Scientist: The starting design is a nanobody against a TetR family transcriptional regulator from Streptococcus.

Target: MTSRVYASKKVIADTFFKKLEKDNFNAITISEIVGEANLSRSTFYRYFKNKYSIVQFFIEDLLDAYLLAVDEREIEDFTSLLVIYFEFWKKNKYYLELFKRHNLLDFALDIERKKFLKVLPYSDLPWHHNSSENELFADLIVIGGVWNISLYWLENDFQLEPADLAEEIVKSLSSYKIFI

Starting design: QVQLVESGGGLVQPGGSLRLSCVASGFDDDDDDDAYDGWFRQAPGKEREGLSRIIVRFPRLTSYSDSVKGRFTISRDNAKNTVYLQMNSLKPEDTAVYYCARAILDDNGRISKTYWGQGTQVTVSS

A model of the two together, with the target as the first chain:
Amino acid sequence: MTSRVYASKKVIADTFFKKLEKDNFNAITISEIVGEANLSRSTFYRYFKNKYSIVQFFIEDLLDAYLLAVDEREIEDFTSLLVIYFEFWKKNKYYLELFKRHNLLDFALDIERKKFLKVLPYSDLPWHHNSSENELFADLIVIGGVWNISLYWLENDFQLEPADLAEEIVKSLSSYKIFI
Amino acid sequence: QVQLVESGGGLVQPGGSLRLSCVASGFDDDDDDDAYDGWFRQAPGKEREGLSRIIVRFPRLTSYSDSVKGRFTISRDNAKNTVYLQMNSLKPEDTAVYYCARAILDDNGRISKTYWGQGTQVTVSS
Repeated sequence: MTSRVYASKKVIADTFFKKLEKDNFNAITISEIVGEANLSRSTFYRYFKNKYSIVQFFIEDLLDAYLLAVDEREIEDFTSLLVIYFEFWKKNKYYLELFKRHNLLDFALDIERKKFLKVLPYSDLPWHHNSSENELFADLIVIGGVWNISLYWLENDFQLEPADLAEEIVKSLSSYKIFI
Repeated sequence: QVQLVESGGGLVQPGGSLRLSCVASGFDDDDDDDAYDGWFRQAPGKEREGLSRIIVRFPRLTSYSDSVKGRFTISRDNAKNTVYLQMNSLKPEDTAVYYCARAILDDNGRISKTYWGQGTQVTVSS
């Protein structure tokens, strides 16, 4: 994606999410979005099909920030990946709450799953045996389970610190033979 | 047009080191967004064995087979579109033809295409 295309998509997405702070998802019109972004409707449809495709772009952009943080720290162990992940969502809890308010949590999981399936199978995780490619369901269990834990953690006001939460998860998974 | 070229093989004594290089050319920018590079080897009479992988773009997470973990290190220079394999503490059983590969991923994270280099010989003898 070129720098100019990204900038245009970013302006549209930021405008839409600003409106989501105060308005119902279904009530926000494309005309309102492009009008506030100072763009045409034809420019909008060049980049997006509908409001859900804006949400997809926004979540993908957030998850790229997580993945860049992983890359910059040169982290490869599972516990550290979890720590960065929980730190990320605690920092971005406002958007997580916004997704919940607008019934976007299932959509966010779908996007997260697709994004992480391009990454997790190709890393040294405890359940990956010598670059085995048949660990798909273990990866899916982890993706889905960690997401569910994040939502539980949000609902309980983030009472555990990210590092402590990551440690508890690893301890719990280590007690099952499928992770030895 | 798409090409992977290995270099850096040769003869080395047990306990020695070699650094393999693989230069990639002709790949589309879109392909590189969803790709990983890997090193493989094949000894005479044996199946081709996967050794290590690295994601091409980011995050540059890596993985290793148990047979080389701790001795071999994979890395990339994105500016040169080059992947490396640093091989330390070499053993006679590491003797093989070494291949680099690039796998292109589809939207579900599955391999849609794999491109192979022609291989470089590594011989470890006492």

How does it sit?

Colleague: The binder's CDR2 lies against the target's helices, with F58 and P59 around target L67 and D71. CDR1 and CDR3 gather around target K118 and Y122. Numbering is sequential along each chain, not an antibody scheme. All structures and binding effects here are computed predictions, not experimental findings.

Scientist: In the first round, will F58D let the binder engage the target more strongly?

Colleague: No, far less strongly, by prediction. The phenylalanine rests against target D64, L67, L68 and D71, and the variant has no reliable pose. Aspartate probably gives up hydrophobic packing while bringing negative charge near two acids.

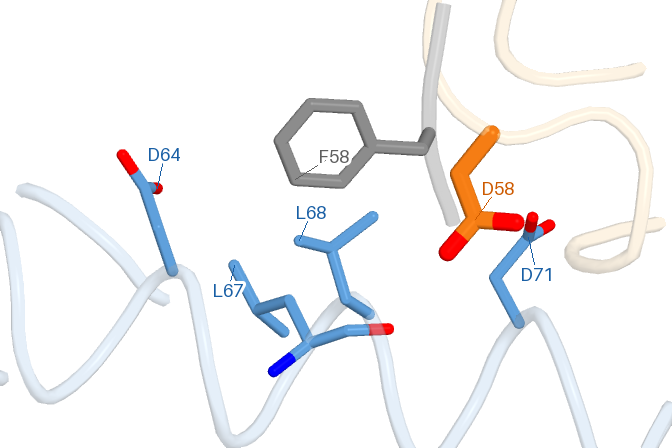
F58D is overlaid on the earlier pose near target D64, L67, L68 and D71, with the old side chain gray, the new orange and target residues blue. Dashes in these pictures mark polar contacts in a single prediction; the text goes by what most predictions agree on, which may be fewer bonds.

Scientist: If the D106E+I111F variant were made, would it lose grip?

Colleague: Yes, its predicted grip would loosen greatly. In CDR3, D106 only grazes target K118, and I111 target Y122. The variant cannot be placed confidently, and such light contacts don't explain why.

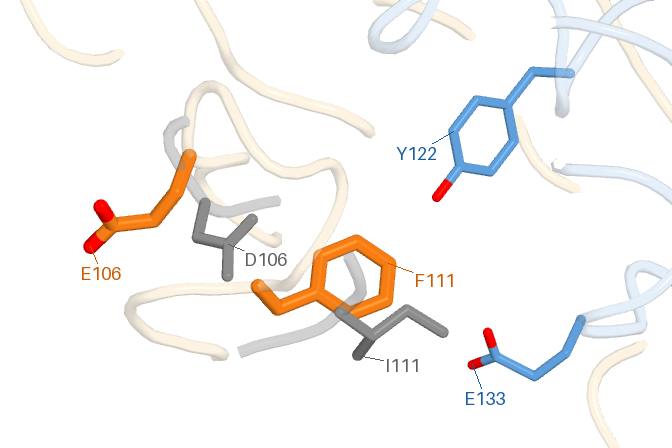
D106E+I111F is shown with target Y122 and E133.

Scientist: With G109I, does the binder become less sticky?

Colleague: Yes, far less sticky in the model. This CDR3 glycine hydrogen-bonds through its backbone to target Y122. Isoleucine leaves no dependable pose, perhaps because its branched bulk crowds the loop.

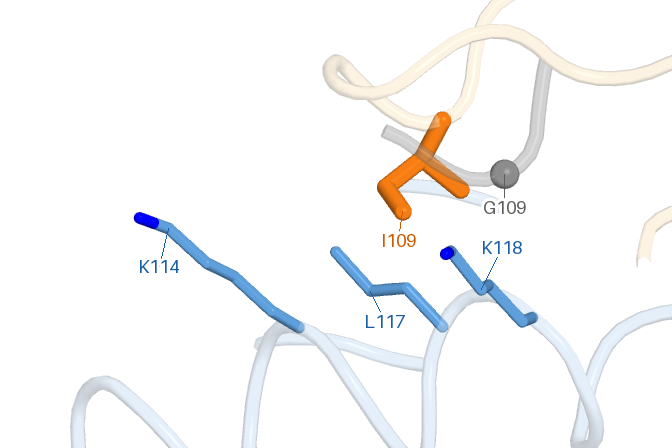
G109I is shown with target K114, L117 and K118.

Scientist: What verdict would you give Y36D?

Colleague: Unfavourable; predicted binding goes down. The CDR1 tyrosine lies against target Y122, and the variant's placement is uncertain. A short, charged aspartate is probably a poor substitute for that ring.

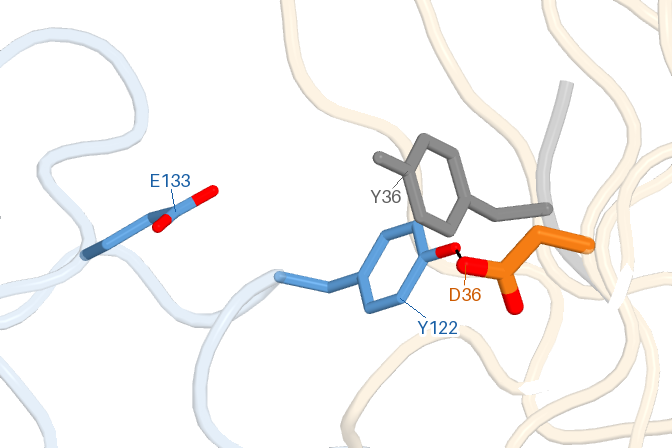
Y36D is shown with target Y122 and E133.

Scientist: How's binding affected by F58L?

Colleague: Negatively, the model predicts, and no convincing pose emerges. Leucine stays hydrophobic, but may cover target L67 and L68 less well than a broad aromatic ring.

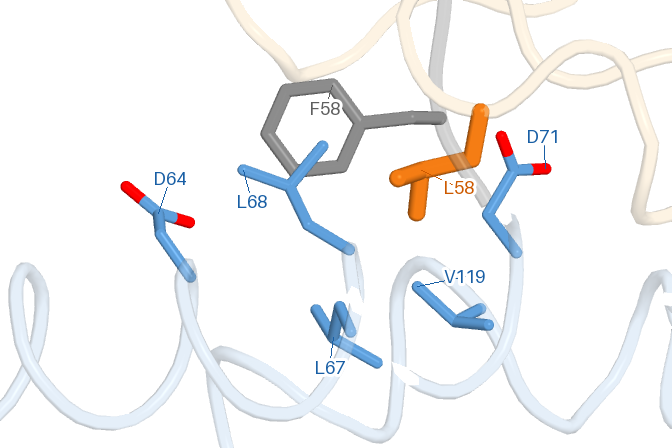
F58L is shown with target D64, L67, L68, D71 and V119.

Scientist: Will P59V let the binder engage more strongly?

Colleague: No, it is expected to engage far less strongly. The proline nestles against target L67, V70, D71 and V119, while valine yields no trustworthy pose. Proline's rigidity may help shape CDR2.

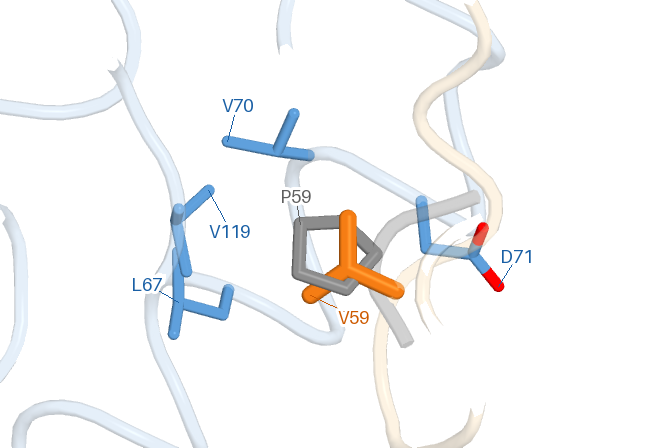
P59V is shown with target L67, V70, D71 and V119.

Scientist: Would the I55V+F58Y variant lose grip?

Colleague: No, its predicted grip would tighten, and it becomes the working design. Y58 retains packing on target L67, L68 and D71, reaches V119, and hydrogen-bonds to D64, a natural partner for its hydroxyl. The shorter V55, also in CDR2, keeps target Y122 but leaves V119.

Nearby, binder R57 gains a salt bridge to target D64 and binder R60 settles against target D71, while binder P59 loses target L67, V70 and D71. Neither edit can take the credit alone.

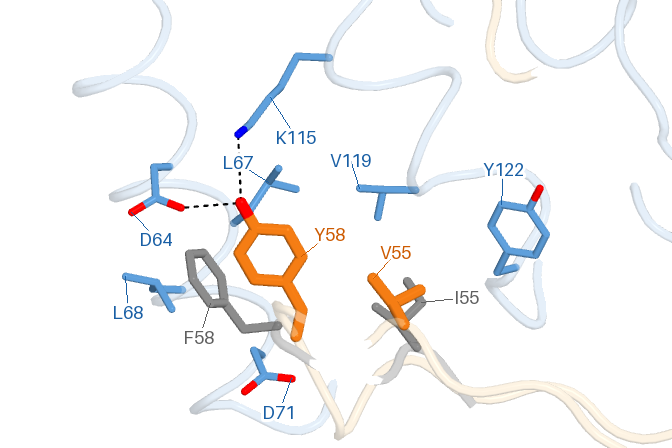
I55V+F58Y is shown with target D64, L67, L68, D71, V119 and Y122.

Scientist: Does R57H make the binder less sticky?

Colleague: Yes, far less sticky, by prediction. Arginine supplies that salt bridge to target D64, and the variant lacks a reliable pose. Histidine, shorter and mostly uncharged, probably cannot maintain the pairing.

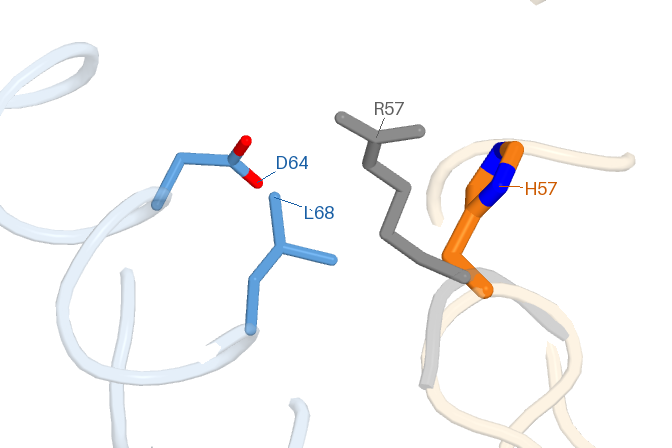
R57H is shown with target D64 and L68.

Scientist: What's your verdict on R60K?

Colleague: Neutral; predicted binding is about flat. In the working design, this CDR2 arginine forms a salt bridge with target E74 and a backbone hydrogen bond to target D71. Lysine preserves both, losing only a hydrogen bond to the backbone of target E72. Either long, positive side chain seems adequate, and R60 stays.

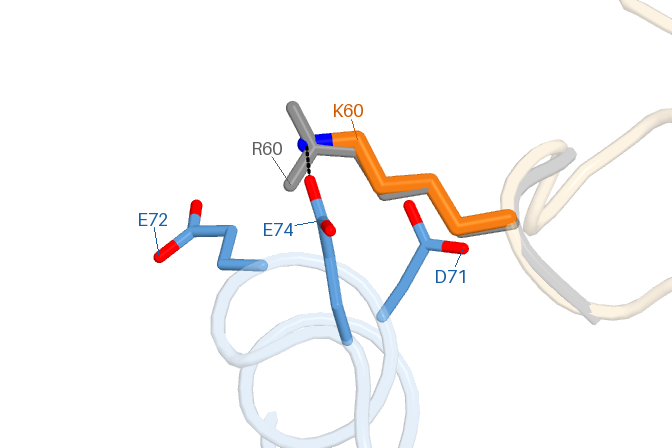
R60K is shown with target D71, E72 and E74.

Scientist: How's binding affected by V55L+Y58F?

Colleague: Negatively, in the model. L55 adds contact with target V119, but F58 loses both that contact and the hydrogen bond to target D64. Binder R57 also ends up near target K115, a like charge. The missing hydroxyl and the repulsion may both cost something, though the edits aren't separated.

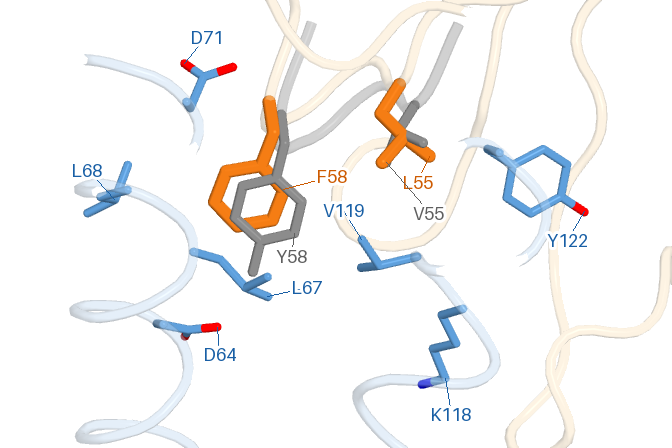
V55L+Y58F is shown with target D64, L67, L68, D71, V119 and Y122.

Scientist: Will Y58L+G109P let the binder engage more strongly?

Colleague: No, far less strongly, by prediction, with no settled pose. Leucine lacks the ring that covers target L67 and L68 and the hydroxyl for target D64. Proline may distort CDR3 where it brushes target L117, K118 and Y122. Either edit could be responsible.

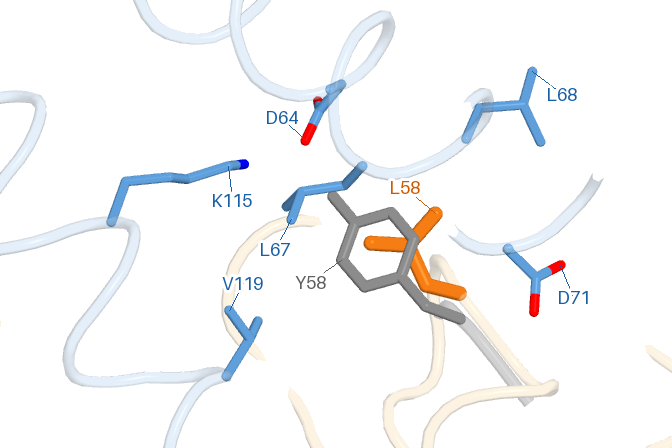
Y58L is shown with target D64, L67, L68, D71, K115 and V119.

Scientist: If D34E+Y58F were made, would it lose grip?

Colleague: Yes, its modelled grip would loosen greatly, and its placement is uncertain. Phenylalanine cannot make tyrosine's hydrogen bond to target D64. In CDR1, glutamate keeps the charge that pairs with target K118, but its length may shift the geometry. Their shares of the loss are unclear.

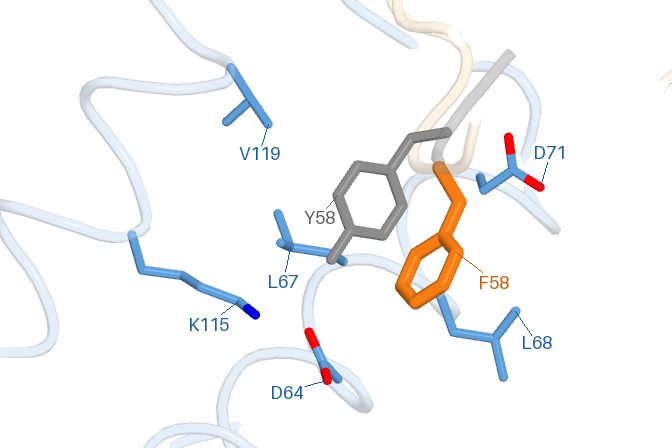
Y58F is shown with target D64, L67, L68, D71, K115 and V119.

Scientist: With L61F, does the binder become less sticky?

Colleague: No, it is predicted to become stickier, so L61F joins the working design. The CDR2 leucine only skims the surface, whereas phenylalanine presses against target L67, V70, L81, V119 and S123. The larger ring appears to fill a mostly hydrophobic hollow.

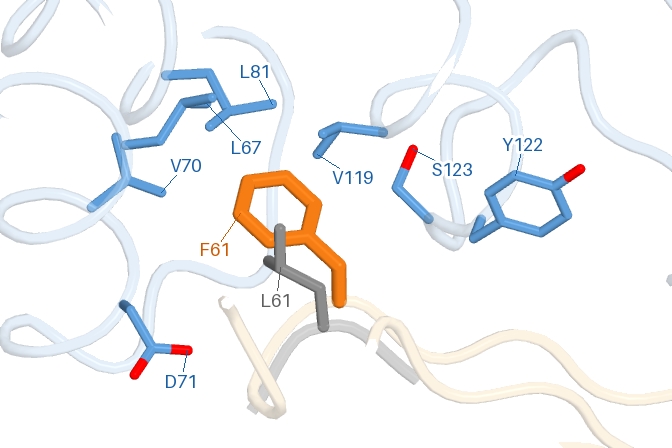
L61F is shown with target L67, V70, L81, V119 and S123.

Scientist: What verdict would you give I111P?

Colleague: Favourable; predicted binding goes up, and the edit is kept. Isoleucine has no consistent target contact, and proline merely brushes target Y122. Elsewhere, the binder's framework D66 gains a hydrogen bond to target N130, while binder V55 loses target Y122. Proline may steady CDR3, but the contacts alone don't explain the gain.

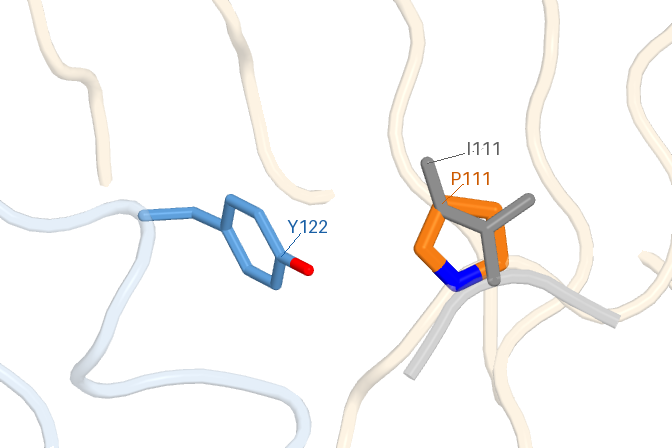
I111P is shown with target Y122.

Scientist: How's binding affected by D34E+Y58G?

Colleague: Very negatively, by prediction. E34 keeps the salt bridge to target K118. Glycine, however, loses tyrosine's packing and its hydrogen bonds, now to target D64 and K115, and scarcely reaches target D71. Binder R57 also loses its salt bridge, and binder F61 its contact with target L67. That suggests the missing ring matters, without clearing D34E.

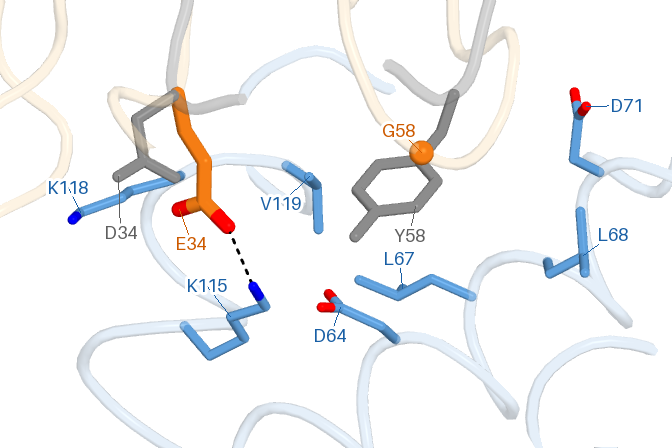
D34E+Y58G is shown with target D64, L67, L68, D71, K115 and K118.

Scientist: Will G109A let the binder engage more strongly?

Colleague: No, about as strongly in the model, so glycine stays. Alanine trades the backbone hydrogen bond to target Y122 for packing on target L117 and K118, with mixed gains and losses elsewhere. A methyl group seems to fit where isoleucine does not.

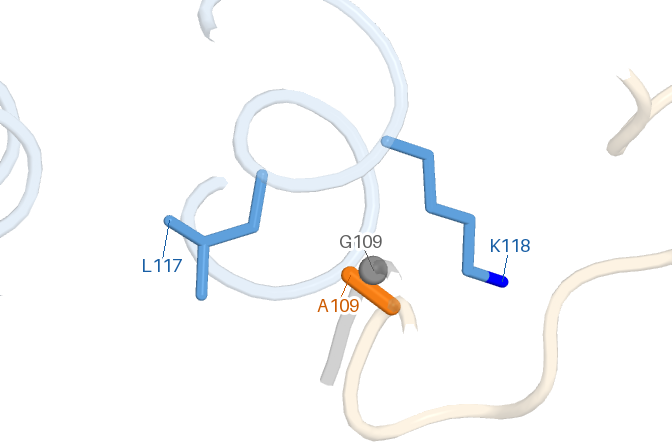
G109A is shown with target L117 and K118.

Scientist: Which design comes out best?

Colleague: The one carrying I55V+F58Y+L61F+I111P, which is predicted to bind far better than the start and has a confidently modelled interface.

Final design: QVQLVESGGGLVQPGGSLRLSCVASGFDDDDDDDAYDGWFRQAPGKEREGLSRIVVRYPRFTSYSDSVKGRFTISRDNAKNTVYLQMNSLKPEDTAVYYCARAILDDNGRPSKTYWGQGTQVTVSS

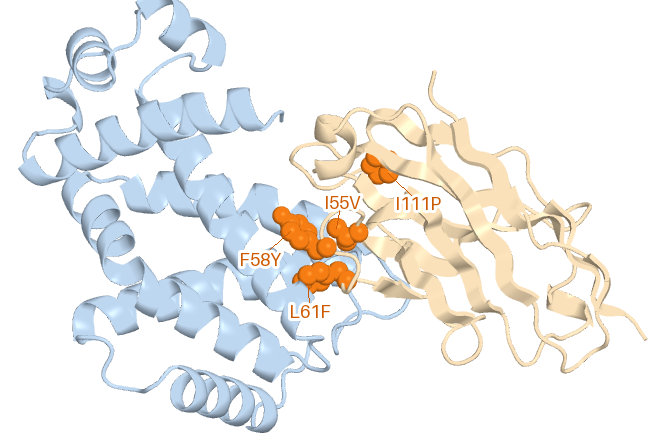
The final complex is shown with the target pale blue, the binder pale orange and side chains differing from the start as orange spheres.

Scientist: So what does this target want from a binder?

Colleague: The predictions favour aromatic CDR2 side chains on the target's hydrophobic patch around L67 and V119: tyrosine at binder position 58, which also hydrogen-bonds to target D64 and K115, and phenylalanine at 61. Beside them, they favour arginine at 57 for target D64, proline at 59, and arginine or lysine at 60 for target E74.

In CDR3, they favour glycine or alanine at 109 and proline at 111. The best design also keeps binder Y36 against target Y122, and binder D34 and D107 paired with target K118, though neither acid is varied alone.

The predictions argue against removing the ring at binder 36 or 58, histidine at 57, valine at 59, bulk at 109, and the D106E+I111F pair.